The site considered here, on a thioredoxin-like fold domain-containing protein from a Gammaproteobacteria bacterium, poses a problem of mixed chemistry. Aromatic rings lie beside acidic and basic side chains, so a binder must cover a hydrophobic surface while accommodating charges of both signs. All structures and binding outcomes described here are computational predictions, and none comes from an assay.

Target sequence: MMDKIDNWKAATESARLGRKPLVIMIDQEDCPYCRIVEGEFFSAILASGEFDGKVIFGKISLDAGEFITLPDGNRVPTWDFLQPFFTAGLTPTVIFLDPDGNELVERMVGLSTPDFYGFYLERSIRKARALLNG

Starting binder, a 74-residue minibinder: MLREEAKEFVEYLIRQRKRYGLSVSEARKEFRAFLKHLLRRSKANPGDPDFEFDDKDAEEMLKYFERAIKAADQ

Folding the sequences together gives this model.
């Protein structure tokens, strides 16, 4: 089960301390594929234990009334926070960030290759880790 | 670059064998399906060197698969 992230300040500080990438699923309530990606693919990765303590996993919603705390302590709508990363207009979108919020590897948009989604997700996580720690 | 992606998929299958007991036969079936996926991506991007991948590449990757599985089983 992925954690909802509503405190970006805390998440990035944790990521910085541990030199961990942040792997974030952008979702929304009306999103049929978000349940599949979280329930089958993120669930399997989390259950494997291979990235325990090495990656910050979380989800951030586009839904109205959702807010997130920035590093300066200000709270902003998640919609505004996510705009740099939500350019294709499709959910789920998975982004792979360093602790400063820069994208490490190409985002995964939608569910275009469902038969191999688990492979591509893991591949992206491994690349993000390698770039950050290598 | 699709050849490198194929090799990465073989490494992923080796991990799946350790995690879930996936048989060599099941892994081979999945790898053949992945190679077809790469061939389709190549056809969808004609003339793009990043997507070069033909039947000869697929045959070479199957040989790579057999060697990698054998080495991992020791």
């Amino acid at each position: 089960m992925m954690d909802k992230i509503d405190n970006w300040k805390a998440a990035t500080e944790s990521a910085r301390l541990g030199r961990k990438p942040l792997v974030i699923m952008i979702d929304q309530e009306d999103c049929p594929y978000c349940r599949i990606v979280e329930g089958e693919f993120f669930s399997a990765i989390l259950a494997s234990g291979e990235f325990d303590g090495k990656v910050i996993f979380g989800k951030i919603s586009l839904d109205a009334g959702e807010f997130i705390t920035l590093p300066d302590g200000n709270r902003v709508p998640t919609w505004d926070f996510l705009q740099p990363f939500f350019t294709a207009g499709l959910t789920p979108t998975v982004i792979f960030l360093d602790p400063d919020g820069n994208e490490l590897v190409e985002r995964m948009v939608g569910l275009s290759t469902p038969d191999f989604y688990g492979f591509y997700l893991e591949r992206s996580i491994r690349k993000a880790r390698a770039l950050l720690n290598g | 670059m699709l050849r490198e992606e194929a090799k990465e998929f073989v490494e992923y299958l080796i991990r799946q064998r350790k995690r879930y007991g996936l048989s060599v036969s099941e892994a081979r079936k999945e790898f053949r399906a992945f190679l077809k996926h790469l061939l389709r991506r190549s056809k969808a991007n004609p003339g793009d060197p990043d997507f070069e991948f033909d039947d000869k590449d697929a045959e070479e990757m199957l040989k790579y698969f057999e060697r990698a599985i054998k080495a991992a089983d020791q």

In the starting model, the binder's first two helices meet the target's Phe116, Phe119 and Tyr120, while charged residues on helix 1 pair with the target's Glu50, Glu122 and Arg123. Each mutant is built on, and compared with, the best design so far, called the template. Replacements are always in the binder.

The first mutant changes tyrosine 20 to lysine on helix 1, where the tyrosine only grazes the target's Ala44. Incorporating this replacement is predicted to boost affinity greatly, and the mutant becomes the template. Lys20 makes no lasting contact with the target, so the contacts do not explain the gain.

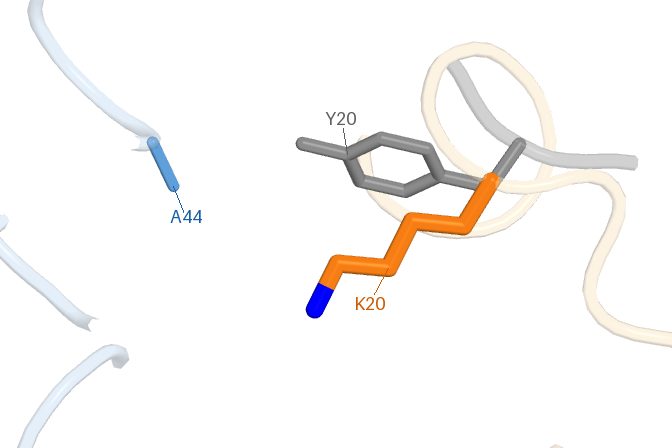
Tyrosine 20 to lysine beside the target's Ala44, with the old side chain gray, the new one orange and target residues blue, as in all close-ups. Only one of the repeated predictions is pictured each time, with dashes for its possible hydrogen bonds; a bond that most other predictions lack is treated as absent in the text.

The next replacement, phenylalanine 51 to tyrosine, falls on a loop residue with no stable hold on the target. Predicted affinity stands about level with that of the template, which is retained. Tyr51 also stays clear of the interface, which probably leaves its added hydroxyl with little influence.

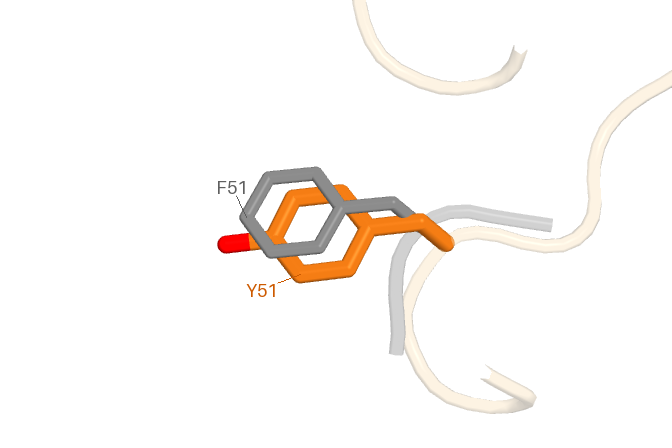
Phenylalanine 51 to tyrosine, with no target residue near enough to draw.

Arginine 19 to tryptophan is combined with lysine 20 to phenylalanine. Arg19 forms salt bridges with the target's Glu50 and Glu122 but lies near the like charge of its Arg126, and Lys20 has no regular partner. Against the template, the computed result is better, and both replacements are carried forward. Trp19 lies against the target's Ser48, Glu50 and Glu122, and Phe20 rests on its Ala44. Added ring packing and relief of charge repulsion may outweigh the lost salt bridges, although the two replacements cannot be credited separately.

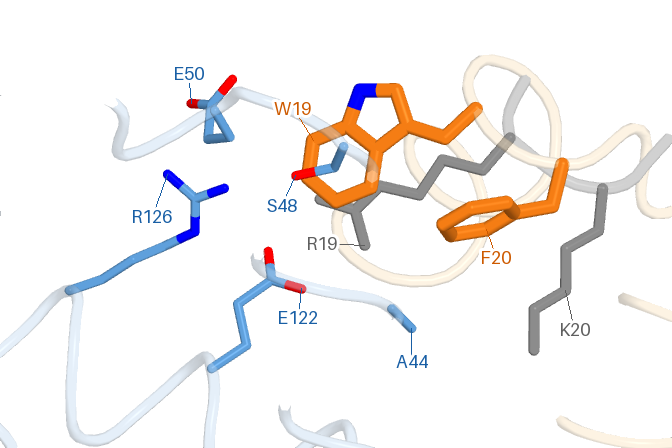
Arginine 19 to tryptophan and lysine 20 to phenylalanine, with the target's Ala44, Ser48, Glu50, Glu122 and Arg126.

Glutamate 5 to asparagine alters a helix 1 residue that touches the target's Phe119, Tyr120 and Arg123 and hydrogen-bonds to Tyr120. This replacement is expected to reduce affinity, so the template stays. Asn5 forms only a hydrogen bond to Arg123, suggesting that the shorter side chain cannot reach the aromatic rings as glutamate does.

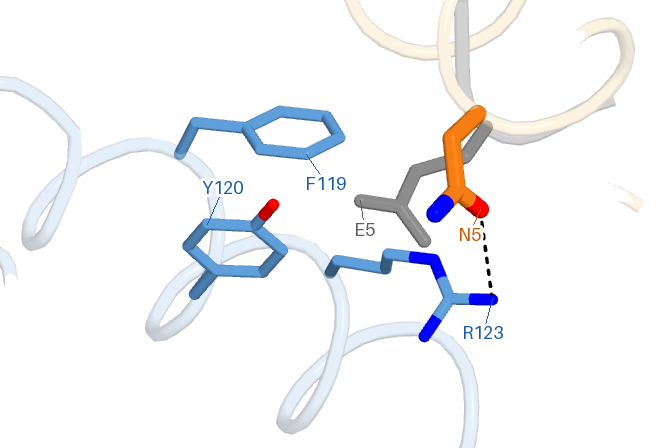
Glutamate 5 to asparagine, with the target's Phe119, Tyr120 and Arg123.

Another mutant pairs phenylalanine 9 to isoleucine with tyrosine 12 to valine. On helix 1, Phe9 sits against the target's Phe116 and Phe119, and Tyr12 covers its Gly118, Phe119 and Glu122. Modelled affinity falls far below that of the template. No reliable binding arrangement emerges, so new contacts cannot be assigned. The smaller, beta-branched side chains may cover the target's rings poorly and also suit a helix less well.

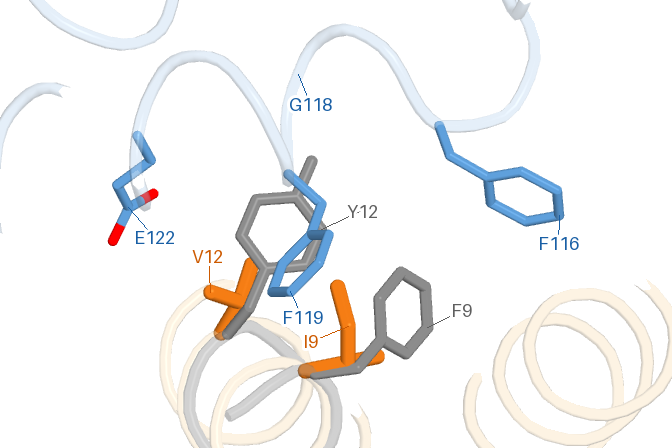
Phenylalanine 9 to isoleucine and tyrosine 12 to valine, laid onto the template's pose, with the target's Phe116, Gly118, Phe119 and Glu122.

Phenylalanine 34 to isoleucine acts on helix 2, where the ring contacts the target's Phe116, Phe119 and Tyr120. Set against the template, the prediction is worse. Ile34 keeps the contacts with Phe116 and Phe119 but loses Tyr120. The binder's His37 also loses its hydrogen bond to Tyr120, while its Ala33 settles against Phe116. The full ring appears to be needed to span this aromatic cluster.

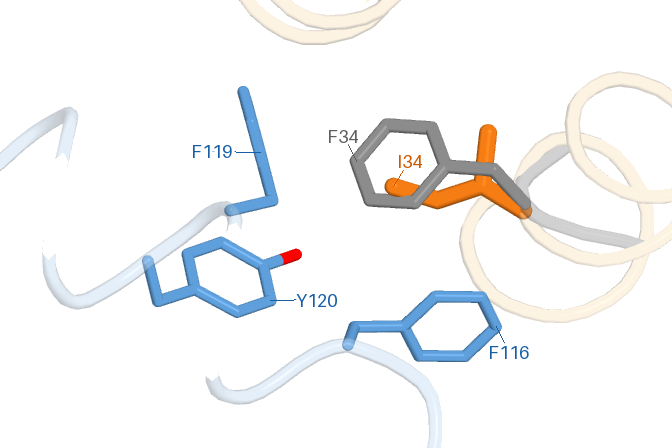
Phenylalanine 34 to isoleucine, with the target's Phe116, Phe119 and Tyr120.

Tryptophan 19 to isoleucine is introduced with histidine 37 to tyrosine. Trp19 rests on the target's Ser48, Glu50 and Glu122, while His37, on helix 2, touches its Phe116 and hydrogen-bonds to its Tyr120. Incorporating the pair is predicted to reduce affinity sharply. The binder adopts a different pose, with Ile19 on the target's Trp79 and Tyr37 on the target's Tyr33 and Ile36. This mutant alone cannot show which replacement displaces it.

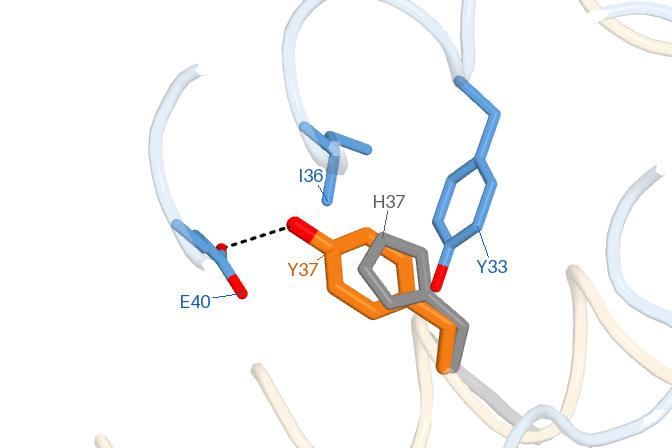
Histidine 37 to tyrosine, with the old binder laid onto the new pose and the target's Tyr33, Ile36 and Glu40 drawn.

Tryptophan 19 to arginine, at the same contact with Ser48, Glu50 and Glu122, is accompanied by serine 23 to proline, in a loop that does not engage the target. Computed affinity stands far below that of the template. Arg19 touches Ser48 and recovers the salt bridges with Glu50 and Glu122, and the binder's Tyr12 gains a hydrogen bond to the backbone of the target's Phe119. Pro23 remains off the interface. Exposed salt bridges may be a poor substitute for the broad indole ring, but the proline could also strain the loop.

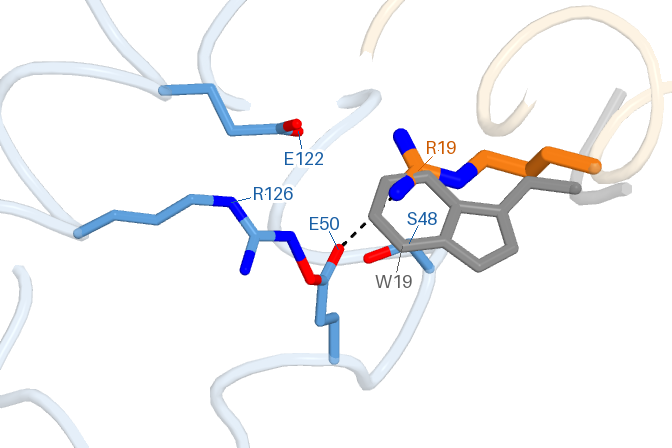
Tryptophan 19 to arginine, with the target's Ser48, Glu50, Glu122 and Arg126.

Phenylalanine 9 to asparagine changes, on its own, the residue lying against the target's Phe116 and Phe119. Compared with the template, the modelled outcome is much worse. The binder moves to another pose, in which Asn9 touches and hydrogen-bonds to the target's Tyr33. A small polar amide is probably ill suited to burial against phenyl rings, implying that Phe9 helps fix the binder at this site.

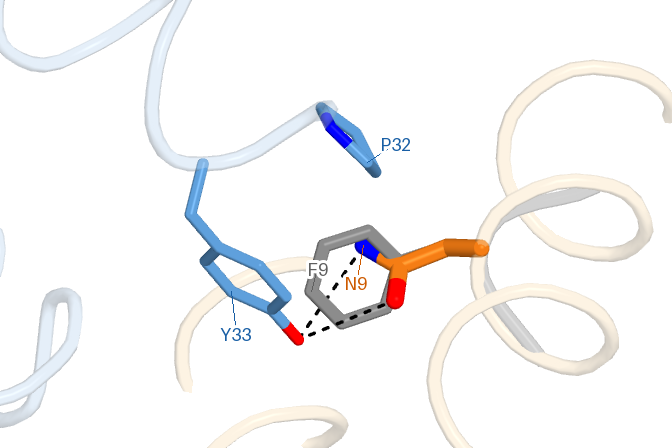
Phenylalanine 9 to asparagine, with the old binder laid onto the new pose and the target's Pro32 and Tyr33 drawn.

Glutamate 5 to aspartate is made together with phenylalanine 20 to methionine. Glu5 contacts the target's Phe119, Tyr120 and Arg123, and Phe20 its Ala44. These replacements are expected to lower affinity. Asp5 forms a salt bridge with Arg123 but gives up the aromatic contacts and the hydrogen bond to Tyr120, and Met20 does not hold onto Ala44. Together with the asparagine result, this suggests that length matters at position 5 even when charge is kept, though the methionine may share in the loss.

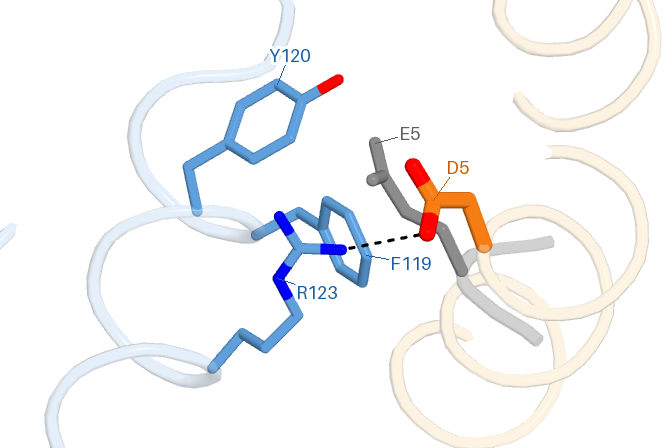
Glutamate 5 to aspartate, with the target's Phe119, Tyr120 and Arg123.

Tyrosine 12 to serine concerns the helix 1 residue that lies across the target's Gly118, Phe119 and Glu122. Predicted affinity stands well below that of the template, a large loss. Ser12 scarcely reaches Phe119 and Glu122, and the binder's Glu5 slips off Phe119. Glycine leaves room for a flat ring to approach the target helix closely, and a hydroxyl without the ring presumably cannot fill that space.

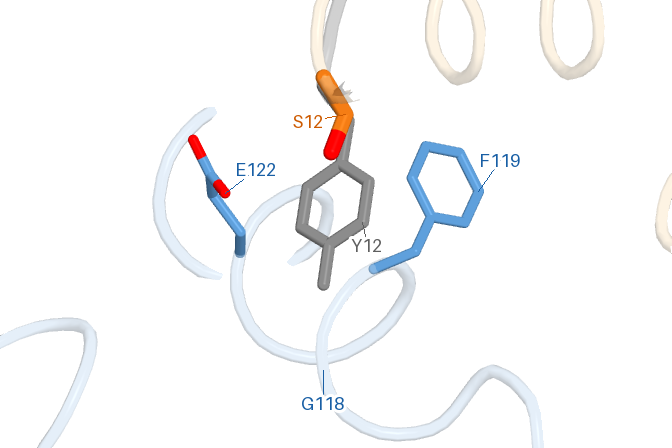
Tyrosine 12 to serine, with the target's Gly118, Phe119 and Glu122.

Glutamate 5 to arginine is paired with alanine 33 to valine. Glu5 hydrogen-bonds to the target's Tyr120 and touches its Phe119 and Arg123, whereas Ala33, on helix 2, just brushes its Phe116. Relative to the template, the prediction is far worse, and the model finds no dependable pose. A positive charge beside Arg123 is a plausible cause, but the valine may also crowd Phe116 or destabilize its own helix.

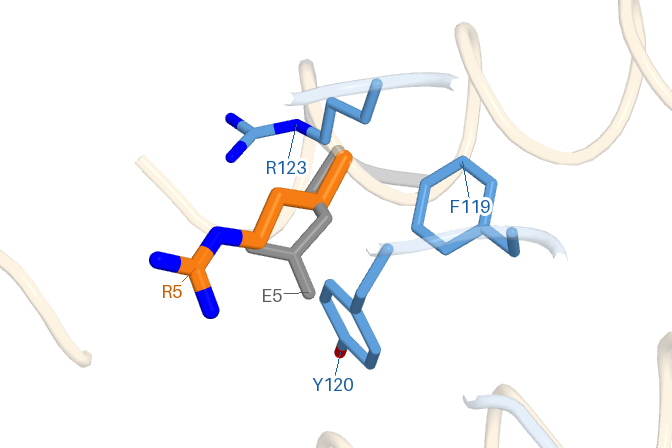
Glutamate 5 to arginine, laid onto the template's pose, with the target's Phe119, Tyr120 and Arg123.

Alanine 27 to leucine changes a helix 2 position that has no consistent contact with the target. Incorporating it is predicted to reduce affinity. Leu27 does not engage the target either, so the contacts offer no explanation, although the added bulk might disturb the binder's own packing.

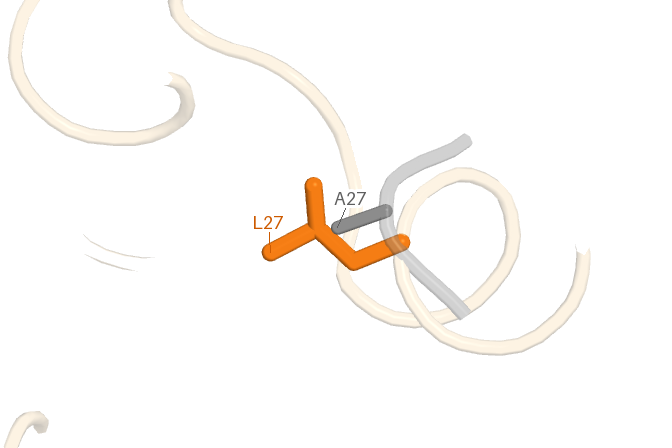
Alanine 27 to leucine, with no target residue within drawing range.

Phenylalanine 31 to methionine is combined with histidine 37 to tyrosine, both on helix 2. Phe31 lies off the interface, and His37 touches the target's Phe116 and hydrogen-bonds to its Tyr120. Computed affinity stands above that of the template, and this mutant takes its place. Tyr37 packs against both Phe116 and Tyr120, without the hydrogen bond, while Met31 stays away from the target. The larger ring may fit the aromatic cluster better, though an internal effect of Met31 cannot be excluded. Since Tyr37 is compatible with this pose, the earlier displacement more likely involved tryptophan 19 to isoleucine.

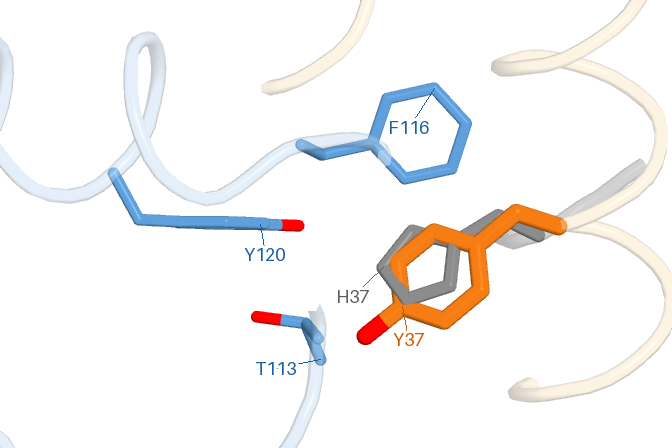
Histidine 37 to tyrosine, with the target's Thr113, Phe116 and Tyr120.

Alanine 33 to histidine accompanies arginine 41 to alanine, also on helix 2. In the current template, Ala33 rests on the target's Phe116 and Arg41 hydrogen-bonds to its Tyr120. The modelled comparison comes out worse for the mutant. His33 touches the target's Asp115 and Phe116 and hydrogen-bonds to Asp115, but Ala41 loses the target, and the binder's Glu5 no longer rests on Arg123. The new bond may not repay the one lost at Tyr120, although neither replacement is tested alone.

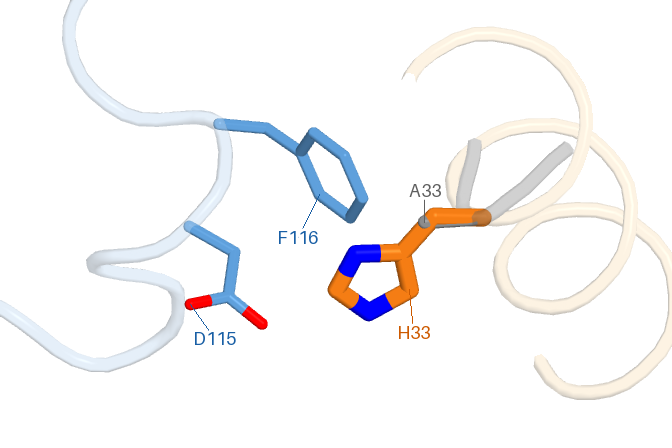
Alanine 33 to histidine, with the target's Asp115 and Phe116.

Glutamate 5 to leucine is joined by glutamate 8 to tryptophan. Glu5 hydrogen-bonds to the target's Tyr120 and touches its Arg123, while Glu8, a helical turn away, lies on Phe119 and forms a salt bridge with Arg123. Incorporating both is predicted to reduce affinity severely, and no trustworthy pose is obtained. Removing both carboxylates probably leaves Arg123 without a charge partner, and the tryptophan may also be too bulky.

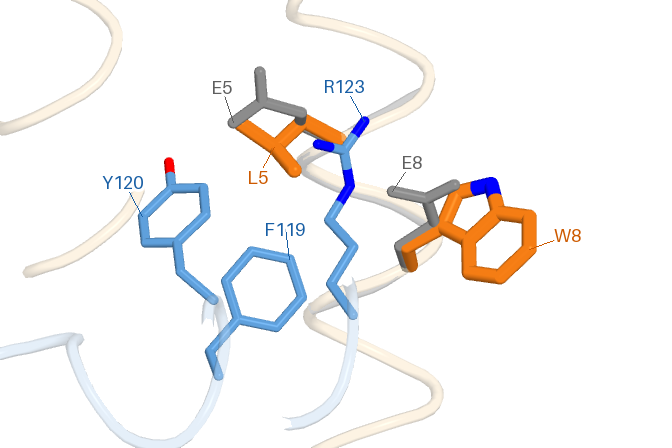
Glutamate 5 to leucine and glutamate 8 to tryptophan, laid onto the template's pose, with the target's Phe119, Tyr120 and Arg123.

The best design overall carries arginine 19 to tryptophan, tyrosine 20 to phenylalanine (by way of lysine), phenylalanine 31 to methionine and histidine 37 to tyrosine. It is predicted to bind far better than the starting binder, and its interface is modelled with confidence.

Final binder: MLREEAKEFVEYLIRQRKWFGLSVSEARKEMRAFLKYLLRRSKANPGDPDFEFDDKDAEEMLKYFERAIKAADQ

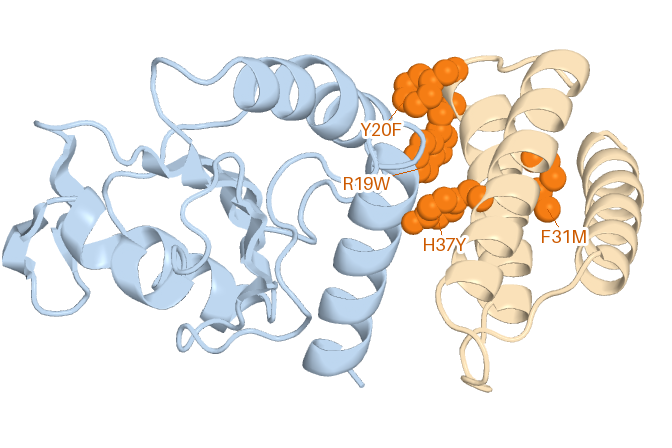
The whole final complex, with the target pale blue, the binder pale orange and side chains that differ from the start shown as orange spheres.

For this target, the predictions favor aromatic side chains over the surface formed by its Phe116, Gly118, Phe119 and Tyr120. The binder's Phe9, Tyr12 and Phe34 have the clearest support, because a smaller replacement at each is unfavorable on its own. Tyr37 extends this cluster, and Trp19 and Phe20 cover the neighbouring surface at the target's Ala44, Ser48, Glu50 and Glu122, though their support comes from paired replacements.

At the rim, the predictions favor a long acidic side chain at binder position 5 to reach the target's Tyr120. The best design also keeps Glu8 paired with the target's Arg123, Arg15 paired with its Glu122 and Arg41 bonded to its Tyr120. Changes to avoid include shrinking the central rings, shortening Glu5 or reversing its charge, removing the acids near Arg123, and enlarging Ala27. Mutants that give up Trp19 or enlarge Ala33 also fare worse in the models, although each carries a second replacement.